The starting design is a 121-residue nanobody against bacterial glutathione-dependent formaldehyde-activating enzyme (GFA). Every structure and binding effect described here is predicted, and none is measured.

Target sequence: MRYVGSCLCGKVTFEVVGDFEHFYLCHCEHCRKDTGSAHAANLFSSSASLNWLSGESLVKVFDYKSSGHIKSFCTDCGSALPNIQMEGKLIVVPAGCLDVDVPLRPQGHIFCANRANWDDSLESVPGFDQLPE

Starting nanobody: EVQLVESGGGLVQPGRSLTLSCAASGFTVSNYIMTWYRQAPGKQRELVAFIFDEIIVYADSVKGRFTISRDNAKNSIYLQMNSLRPEDTALYYCAARLLSPGILAEEGMYWGQGTQVTVSS

Computed backbone of the complex, before any changes:
Amino acid sequence: MRYVGSCLCGKVTFEVVGDFEHFYLCHCEHCRKDTGSAHAANLFSSSASLNWLSGESLVKVFDYKSSGHIKSFCTDCGSALPNIQMEGKLIVVPAGCLDVDVPLRPQGHIFCANRANWDDSLESVPGFDQLPE
Amino acid sequence: EVQLVESGGGLVQPGRSLTLSCAASGFTVSNYIMTWYRQAPGKQRELVAFIFDEIIVYADSVKGRFTISRDNAKNSIYLQMNSLRPEDTALYYCAARLLSPGILAEEGMYWGQGTQVTVSS
Repeated sequence: MRYVGSCLCGKVTFEVVGDFEHFYLCHCEHCRKDTGSAHAANLFSSSASLNWLSGESLVKVFDYKSSGHIKSFCTDCGSALPNIQMEGKLIVVPAGCLDVDVPLRPQGHIFCANRANWDDSLESVPGFDQLPE
Repeated sequence: EVQLVESGGGLVQPGRSLTLSCAASGFTVSNYIMTWYRQAPGKQRELVAFIFDEIIVYADSVKGRFTISRDNAKNSIYLQMNSLRPEDTALYYCAARLLSPGILAEEGMYWGQGTQVTVSS
């Protein structure tokens, strides 16, 4: 399997070659701060390879207090990018930076006790194909 | 209190087996990446094996000889070390890491004190 992705400004492009084993939605406070959203959406692989196709010099890695919360991002646009953990044995991919469909569904929401108050019952919020009128 | 306590190290002859144990308290091992590391004299610490959900990964140097396992009822992980070699001599550490550190976890990474394994004739 080959998954291509990019940052928002398009200067960083990458590919992930292999399979994802896990997909989790994390609602902890650090993930909400990291993304500016209800949760992080991370794909995990112990067997895939990550290859930067362009813009690798723009990729910065932030390790919050050596805590294991790692964020890779484009220094020009700030958008999230894949990172490598566990001495190269685990690849973590923010699902939103992929430019192709992912066949794996999220296995679960984790750290739900830390949910933002507005994240509850989102499926009951009205949907619009475009801006509402 | 979060604690990781290793046990089972010792002095053994080459070709023998040992089982290391790591008992955790203050958190649930199934919610973490649980890892065995080792540090030989004069060398940098290296990853030996980790378990994350059903994912199990081994360093190339131990694959086929070592087995990591998890017992959720005892909140523990184990490292079964078979066919031990002198180069396996090291201080073995248990470690736990969240993929995304919890607000309550201090710095998001927990270490045990280590248990010594010495393989010699």

Numbering runs sequentially along each chain, with no antibody scheme. The binder's Ile33 and Thr35 in CDR1, framework Leu47 and CDR2 Phe50 gather around target Met86, a loop residue, while binder Phe50 and Val57 lie against target Lys89. Other CDR2 residues cover the target's strand residues Glu21, His22, Tyr24 and Phe44. CDR3 also reaches Phe44, along with the target's helical His30, Phe111 and the stretch from Ser67 to His69.

## Candidate 1: L99M

I'd call L99M neutral for predicted binding. In CDR3, leucine rests on target Phe44, whereas methionine leans on target Tyr24. Exchanging one aromatic partner for another seems an even trade, and the starting design stays.

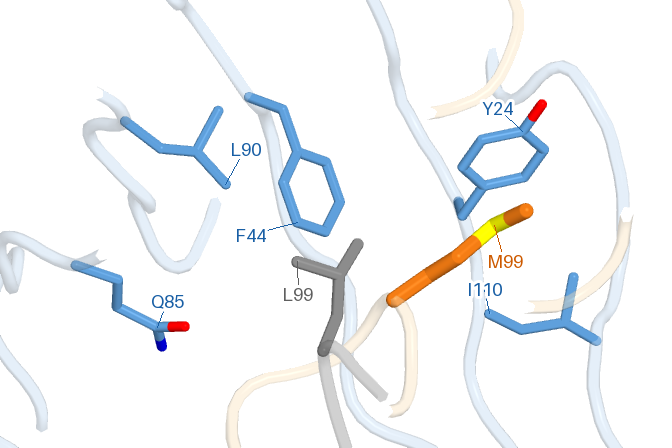
L99M near target Tyr24 and Phe44, with the old side chain gray, the new one orange and target residues blue. The close-ups each come from a single predicted structure, whose polar contacts are dashed; only those that persist from model to model count as bonds in the text.

## Candidate 2: P101H

With P101H, the binder is expected to bind the target much as before. The CDR3 proline makes a backbone hydrogen bond to target His30 and touches target Gly68 and His69. Histidine keeps only His69 of these but adds target Cys31, which may offset the losses. Proline is retained.

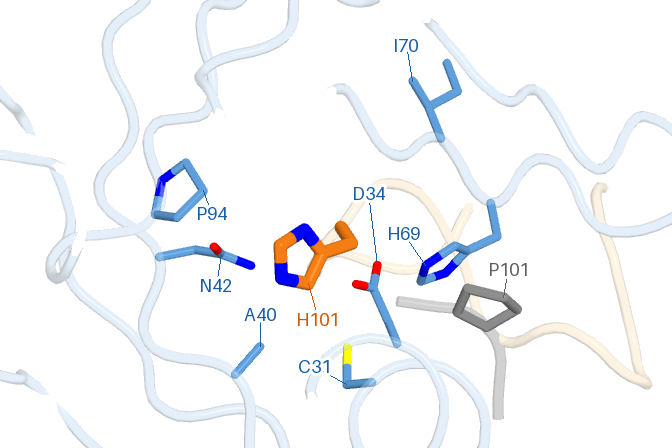
P101H near target Cys31 and His69, with the old binder laid onto the new pose.

## Candidate 3: I33A, T35I and F50Y

According to the prediction, the I33A, T35I and F50Y variant binds far worse than the best design so far. All three original side chains contact target Met86, and the variant cannot be placed reliably. I suspect the pocket around that methionine is disrupted, though no single mutation can be blamed. None is kept.

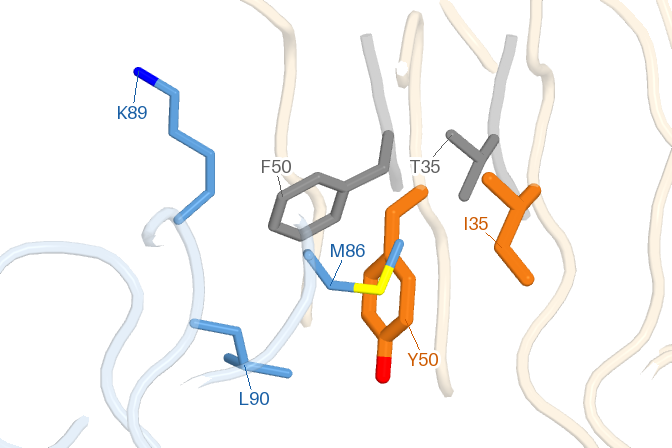
F50Y and T35I with target Met86, Lys89 and Leu90.

## Candidate 4: E107K

The computed binding verdict on E107K is steady. The CDR3 glutamate pairs with target Ser67 through a main-chain hydrogen bond, while lysine merely grazes target Ser66. Neither that bond nor the charge appears decisive, and glutamate stays.

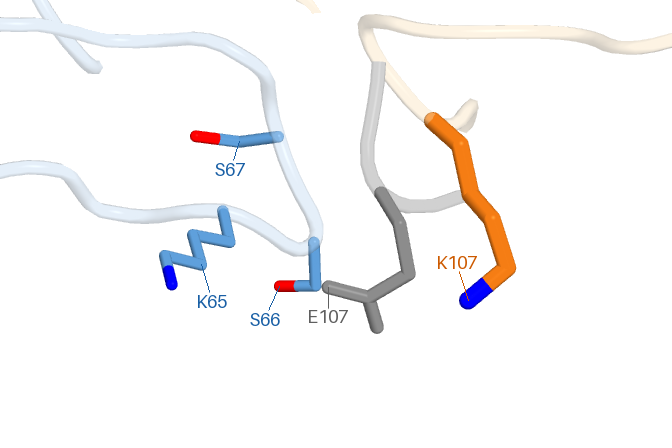
E107K beside target Lys65, Ser66 and Ser67.

## Candidate 5: I103Q

I103Q is predicted to make the binder no better or worse at holding the target. This CDR3 isoleucine only brushes target Glu29 and Asn114. Glutamine brings a backbone hydrogen bond to target His30, but binder Pro101 comes off target His69, perhaps cancelling the gain. The mutation is not kept.

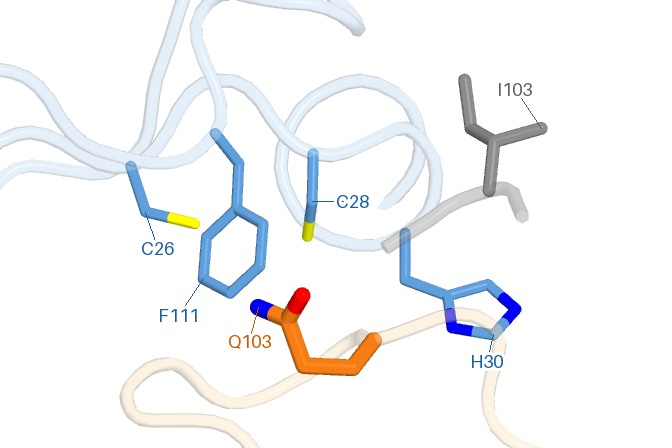
I103Q near target Cys28, His30 and Phe111, with the old binder laid onto the new pose.

## Candidate 6: L98V, L99F and G108F

I'd call the CDR3 set L98V, L99F and G108F neutral for modelled binding. The shorter Val98 nearly loses target Phe111, Phe99 moves from target Phe44 to Ile110, and Phe108 lies against target His30 and Ser67, where glycine made hardly any contact. The packing looks redistributed without net benefit, so the starting design stands.

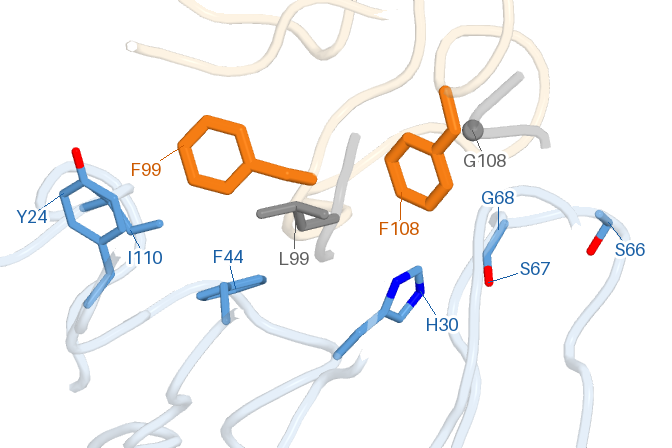
L99F and G108F among target His30, Phe44, Ser67 and Ile110.

## Candidate 7: V57L

With V57L, the binder is predicted to bind less readily. Valine in CDR2 sits against target Lys89, and the longer leucine may fit that space poorly. The variant has no dependable pose, so its contacts cannot confirm this. Valine stays.

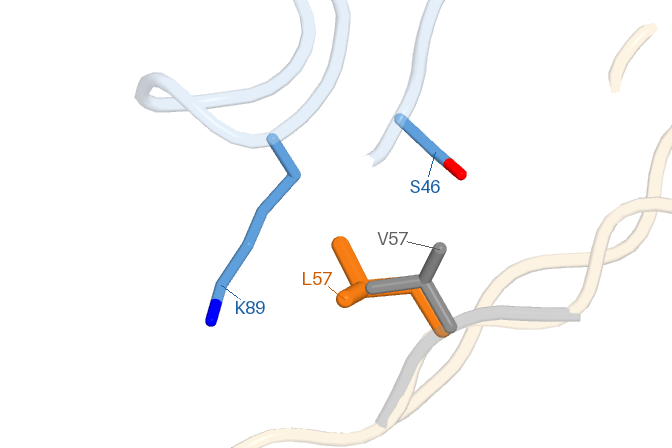
V57L near target Ser46 and Lys89, with the variant laid onto the earlier design's pose.

## Candidate 8: E54T

According to the prediction, the E54T variant binds better than the best design so far. Glutamate in CDR2 scarcely reaches target His22, whereas threonine nestles against it and hydrogen-bonds through both backbone and side chain. A short hydroxyl-bearing residue seems to suit the nearby imidazole, even though binder Phe52 loses its own contact there. E54T is carried forward.

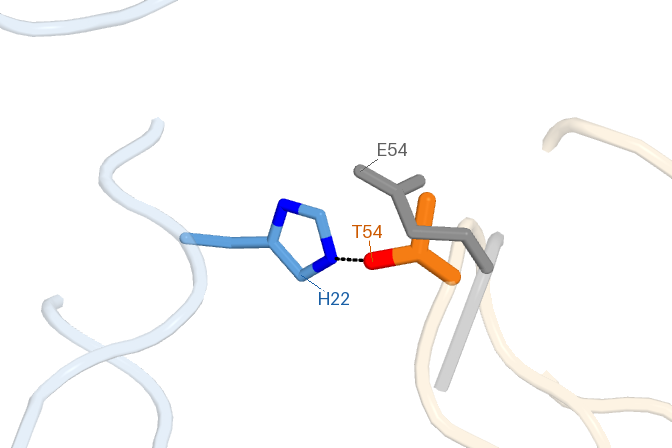
E54T beside target His22.

## Candidate 9: D53G

For D53G, the predicted binding verdict is unchanged. The CDR2 aspartate hydrogen-bonds to target His22 and Tyr24, and glycine gives up both bonds. Binder Leu99 also leaves target Phe44, but binder Phe52 gains a backbone hydrogen bond to His22, which may compensate. Aspartate stays, though its carboxylate looks dispensable.

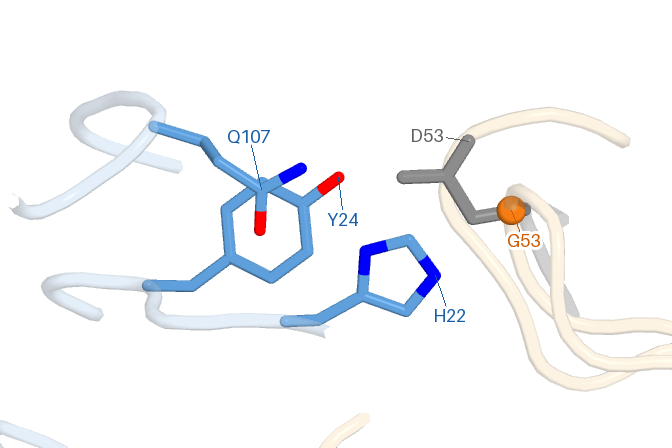
D53G with target His22, Tyr24 and Gln107.

## Candidate 10: I103T

The prediction has I103T making the binder better at holding the target. In this background both side chains touch target Glu29, and the difference lies in their CDR3 neighbours. Binder Gly102 gains a backbone hydrogen bond to target Asn114, and binder Leu104 settles against Glu29 with a backbone hydrogen bond of its own. The loop probably seats better against the helix. I103T is carried forward with E54T.

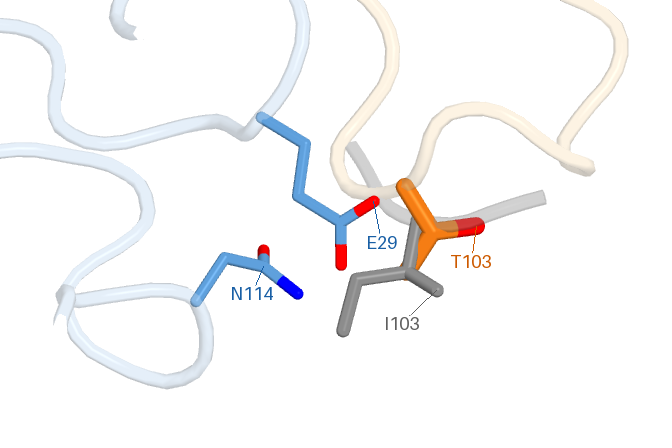
I103T with target Glu29 and Asn114.

## Candidate 11: F50Q

I'd call F50Q a heavy loser for predicted binding. Phenylalanine spans target Met86 and Lys89, while glutamine reaches only the methionine. The pose shifts, pulling binder Leu47 off Met86 and binder Phe52 off target Phe44 as CDR2 picks up target Ser46. A flexible amide apparently cannot replace the ring's broad nonpolar face, so phenylalanine stays.

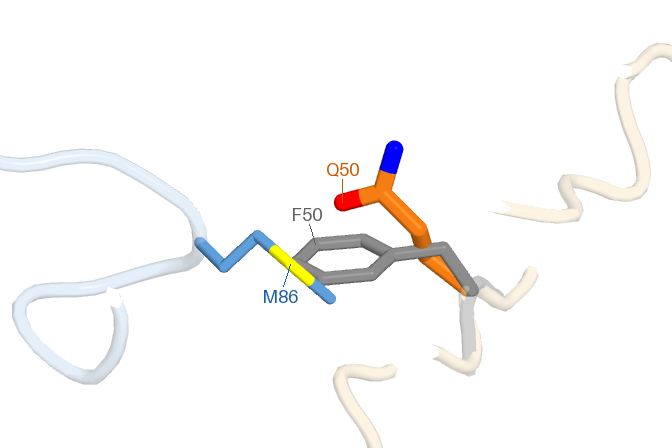
F50Q beside target Met86, with the old binder laid onto the new pose.

## Candidate 12: I55Y

Carrying I55Y, the binder is expected to bind less readily. Tyrosine preserves this CDR2 position's packing against target Glu21 and His22 and adds a hydrogen bond to Glu21. However, binder Phe52 and Thr54 lose their packing on target Phe44 and His22 respectively, and binder Gly102 loses its bond to target Asn114. The larger ring may cost more elsewhere than it earns locally, and it is dropped.

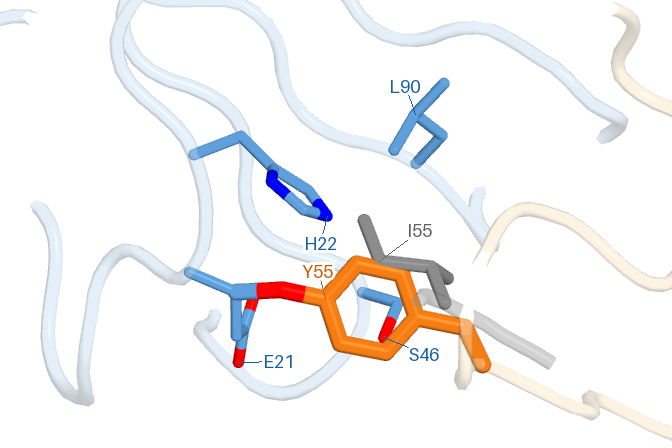
I55Y among target Glu21, His22, Ser46 and Leu90.

## Candidate 13: D53Y, R97Y and E106S

The D53Y, R97Y and E106S variant is predicted to bind worse than the best design so far. Tyr53 touches target His22 and Tyr24 without aspartate's hydrogen bonds. In CDR3, Tyr97 trades arginine's bonds to target Gln85 and the Gly68 backbone for contact with target Met86, while position 106 remains peripheral. The loop also loses its bonds to target Glu29 and Asn114. Since glycine is tolerated at 53, I suspect the lost arginine more than the lost aspartate, but nothing isolates it. The set is discarded.

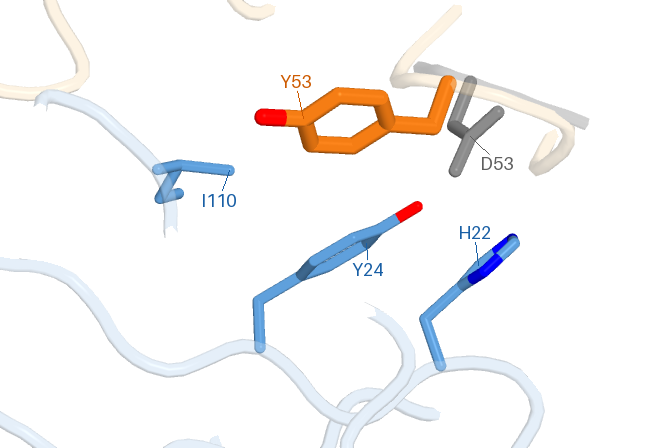
D53Y with target His22, Tyr24 and Ile110.

## Candidate 14: F52W

The modelled verdict on F52W is improved binding. Phenylalanine in CDR2 now contacts only target Phe44, whereas tryptophan reaches target His22 as well, plausibly because the larger indole can bridge the two rings. Binder Thr54 gives up packing and a hydrogen bond at His22, but binder Leu47 gains a backbone bond to target Glu87 and binder Arg97 meets target Met86. F52W is carried forward.

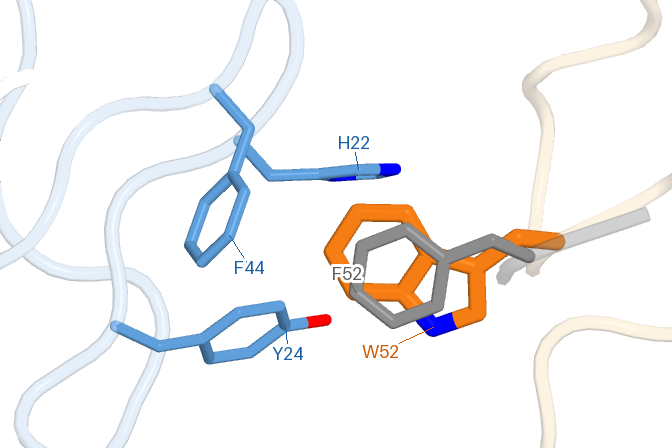
F52W with target His22, Tyr24 and Phe44.

## Candidate 15: L99Y

According to the prediction, L99Y makes the binder worse at holding the target. Tyrosine keeps leucine's contact with target Phe44, adds target Val92 and hydrogen-bonds to target Asn42. Meanwhile binder Ile33 leaves target Met86, and binder Asp53 and Ser100 lose hydrogen bonds to target His22 and His69 respectively. Methionine and, in combination, phenylalanine are tolerated here in the starting design, so accommodating the hydroxyl may be the difficulty. Leucine stays.

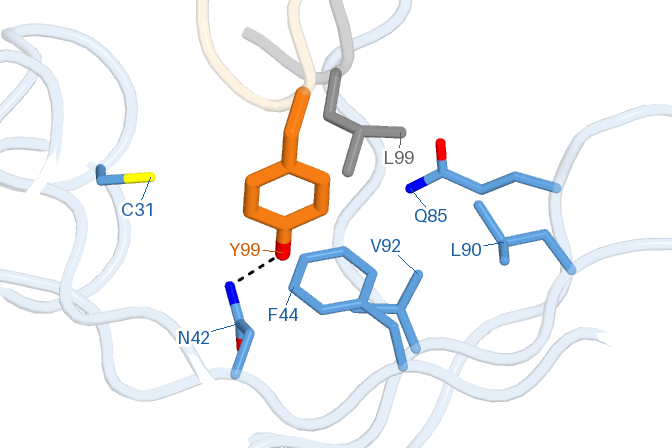
L99Y among target Asn42, Phe44 and Val92.

## Candidate 16: T103R

I'd call T103R neutral for predicted binding. Arginine lies against target Glu29 as threonine does, with no salt bridge despite the opposite charges. The gain over isoleucine therefore seems not to require threonine's hydroxyl or small size. Threonine is retained.

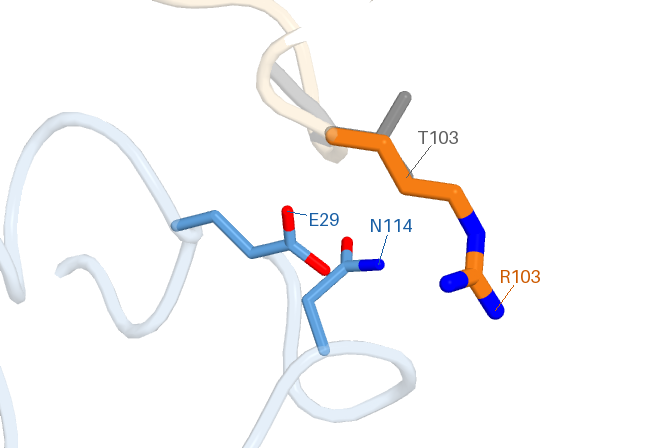
T103R with target Glu29 and Asn114.

## Candidate 17: I33L, D53L and M109H

With I33L, D53L and M109H, the binder is predicted to bind more readily. Leu33 maintains the contact with target Met86. Leu53 replaces hydrogen bonds to target His22 and Tyr24 with nonpolar contact against both rings, and His109 in CDR3 skims target Ser67 and Gly68, where methionine had no lasting contact. Binder Thr54 recovers its hold on His22 and binder Ile55 reaches target Ser46, although some contacts go, including that of binder Trp52 with His22. A better CDR2 fit is plausible, but the credit belongs to the set, and all three are carried forward.

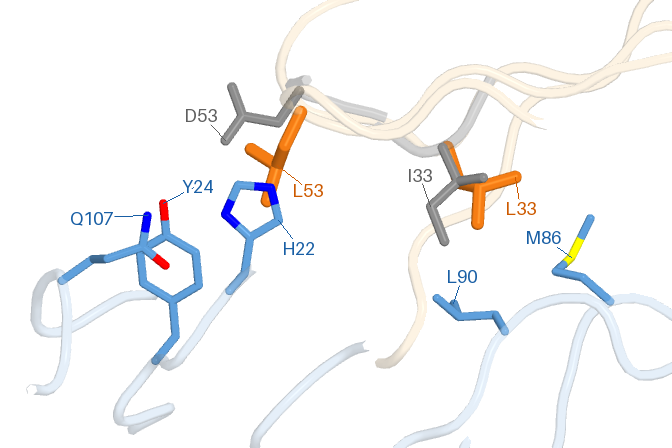
D53L and I33L with target His22, Tyr24 and Met86.

## Candidate 18: L53I, I55L and L104I

According to the prediction, the L53I, I55L and L104I variant binds worse than the best design so far. Each isomer keeps its target partners: His22 and Tyr24 for position 53, Glu21, His22 and Ser46 for 55, and Glu29, His30 and Lys33 for 104. Elsewhere, contacts are both gained and lost, so they do not readily explain the result. Side-chain branching may matter, and none of these mutations is kept.

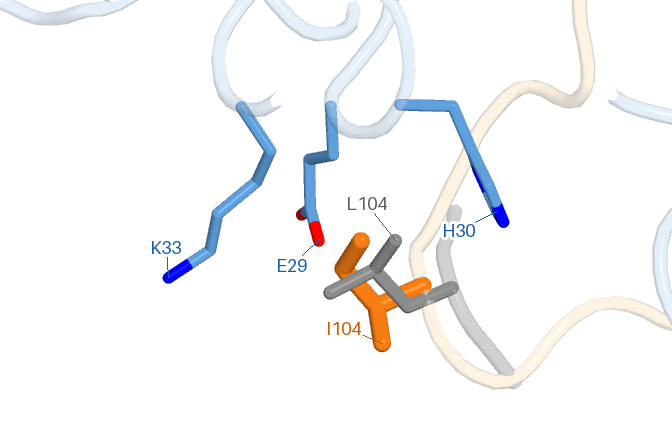
L104I against target Glu29, His30 and Lys33.

## The best design and what the target wants

Candidate 17 is the best overall. It differs from the start by I33L, F52W, D53L, E54T, I103T and M109H, and it is predicted to bind far better, with a confidently modelled interface.

Final nanobody: EVQLVESGGGLVQPGRSLTLSCAASGFTVSNYLMTWYRQAPGKQRELVAFIWLTIIVYADSVKGRFTISRDNAKNSIYLQMNSLRPEDTALYYCAARLLSPGTLAEEGHYWGQGTQVTVSS

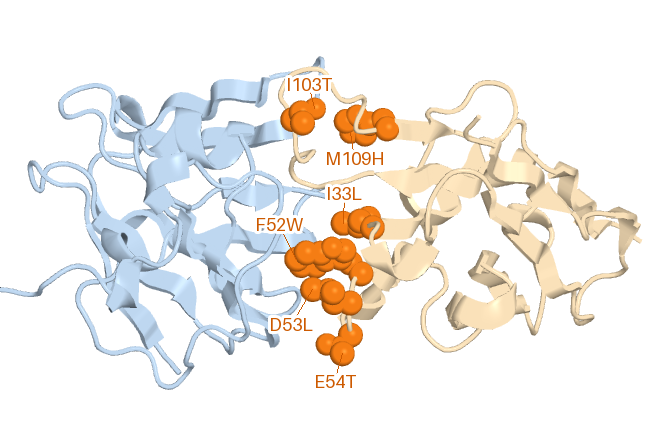
The whole final complex, with the target pale blue, the binder pale orange and side chains that differ from the start as orange spheres.

The predictions favor a largely nonpolar cradle for target Met86, built from binder Leu33, Thr35, Leu47 and Phe50, with binder Val57 against target Lys89 and binder Asp60 forming a salt bridge to that lysine. Over the target's His22, Tyr24 and Phe44, they favor a binder with a large aromatic at 52, a small hydrogen-bonding residue at 54 and isoleucine at 55. Leucine at 53 is supported only in combination.

In CDR3, the favored arrangement has Arg97 bonding to target Gly68 and Gln85, a nonpolar residue at 99, and the backbone of Gly102 and Leu104 bonding to target Glu29 and Asn114. Threonine or arginine serves at binder position 103, and positions 101 and 107 tolerate the substitutions tried.

The predictions argue most strongly against glutamine at binder position 50 and against the combined I33A, T35I and F50Y change. They also disfavor leucine at 57 and tyrosine at 55 or 99, where an extra hydrogen bond comes with losses elsewhere. Even swaps between leucine and isoleucine should not be assumed harmless on this surface.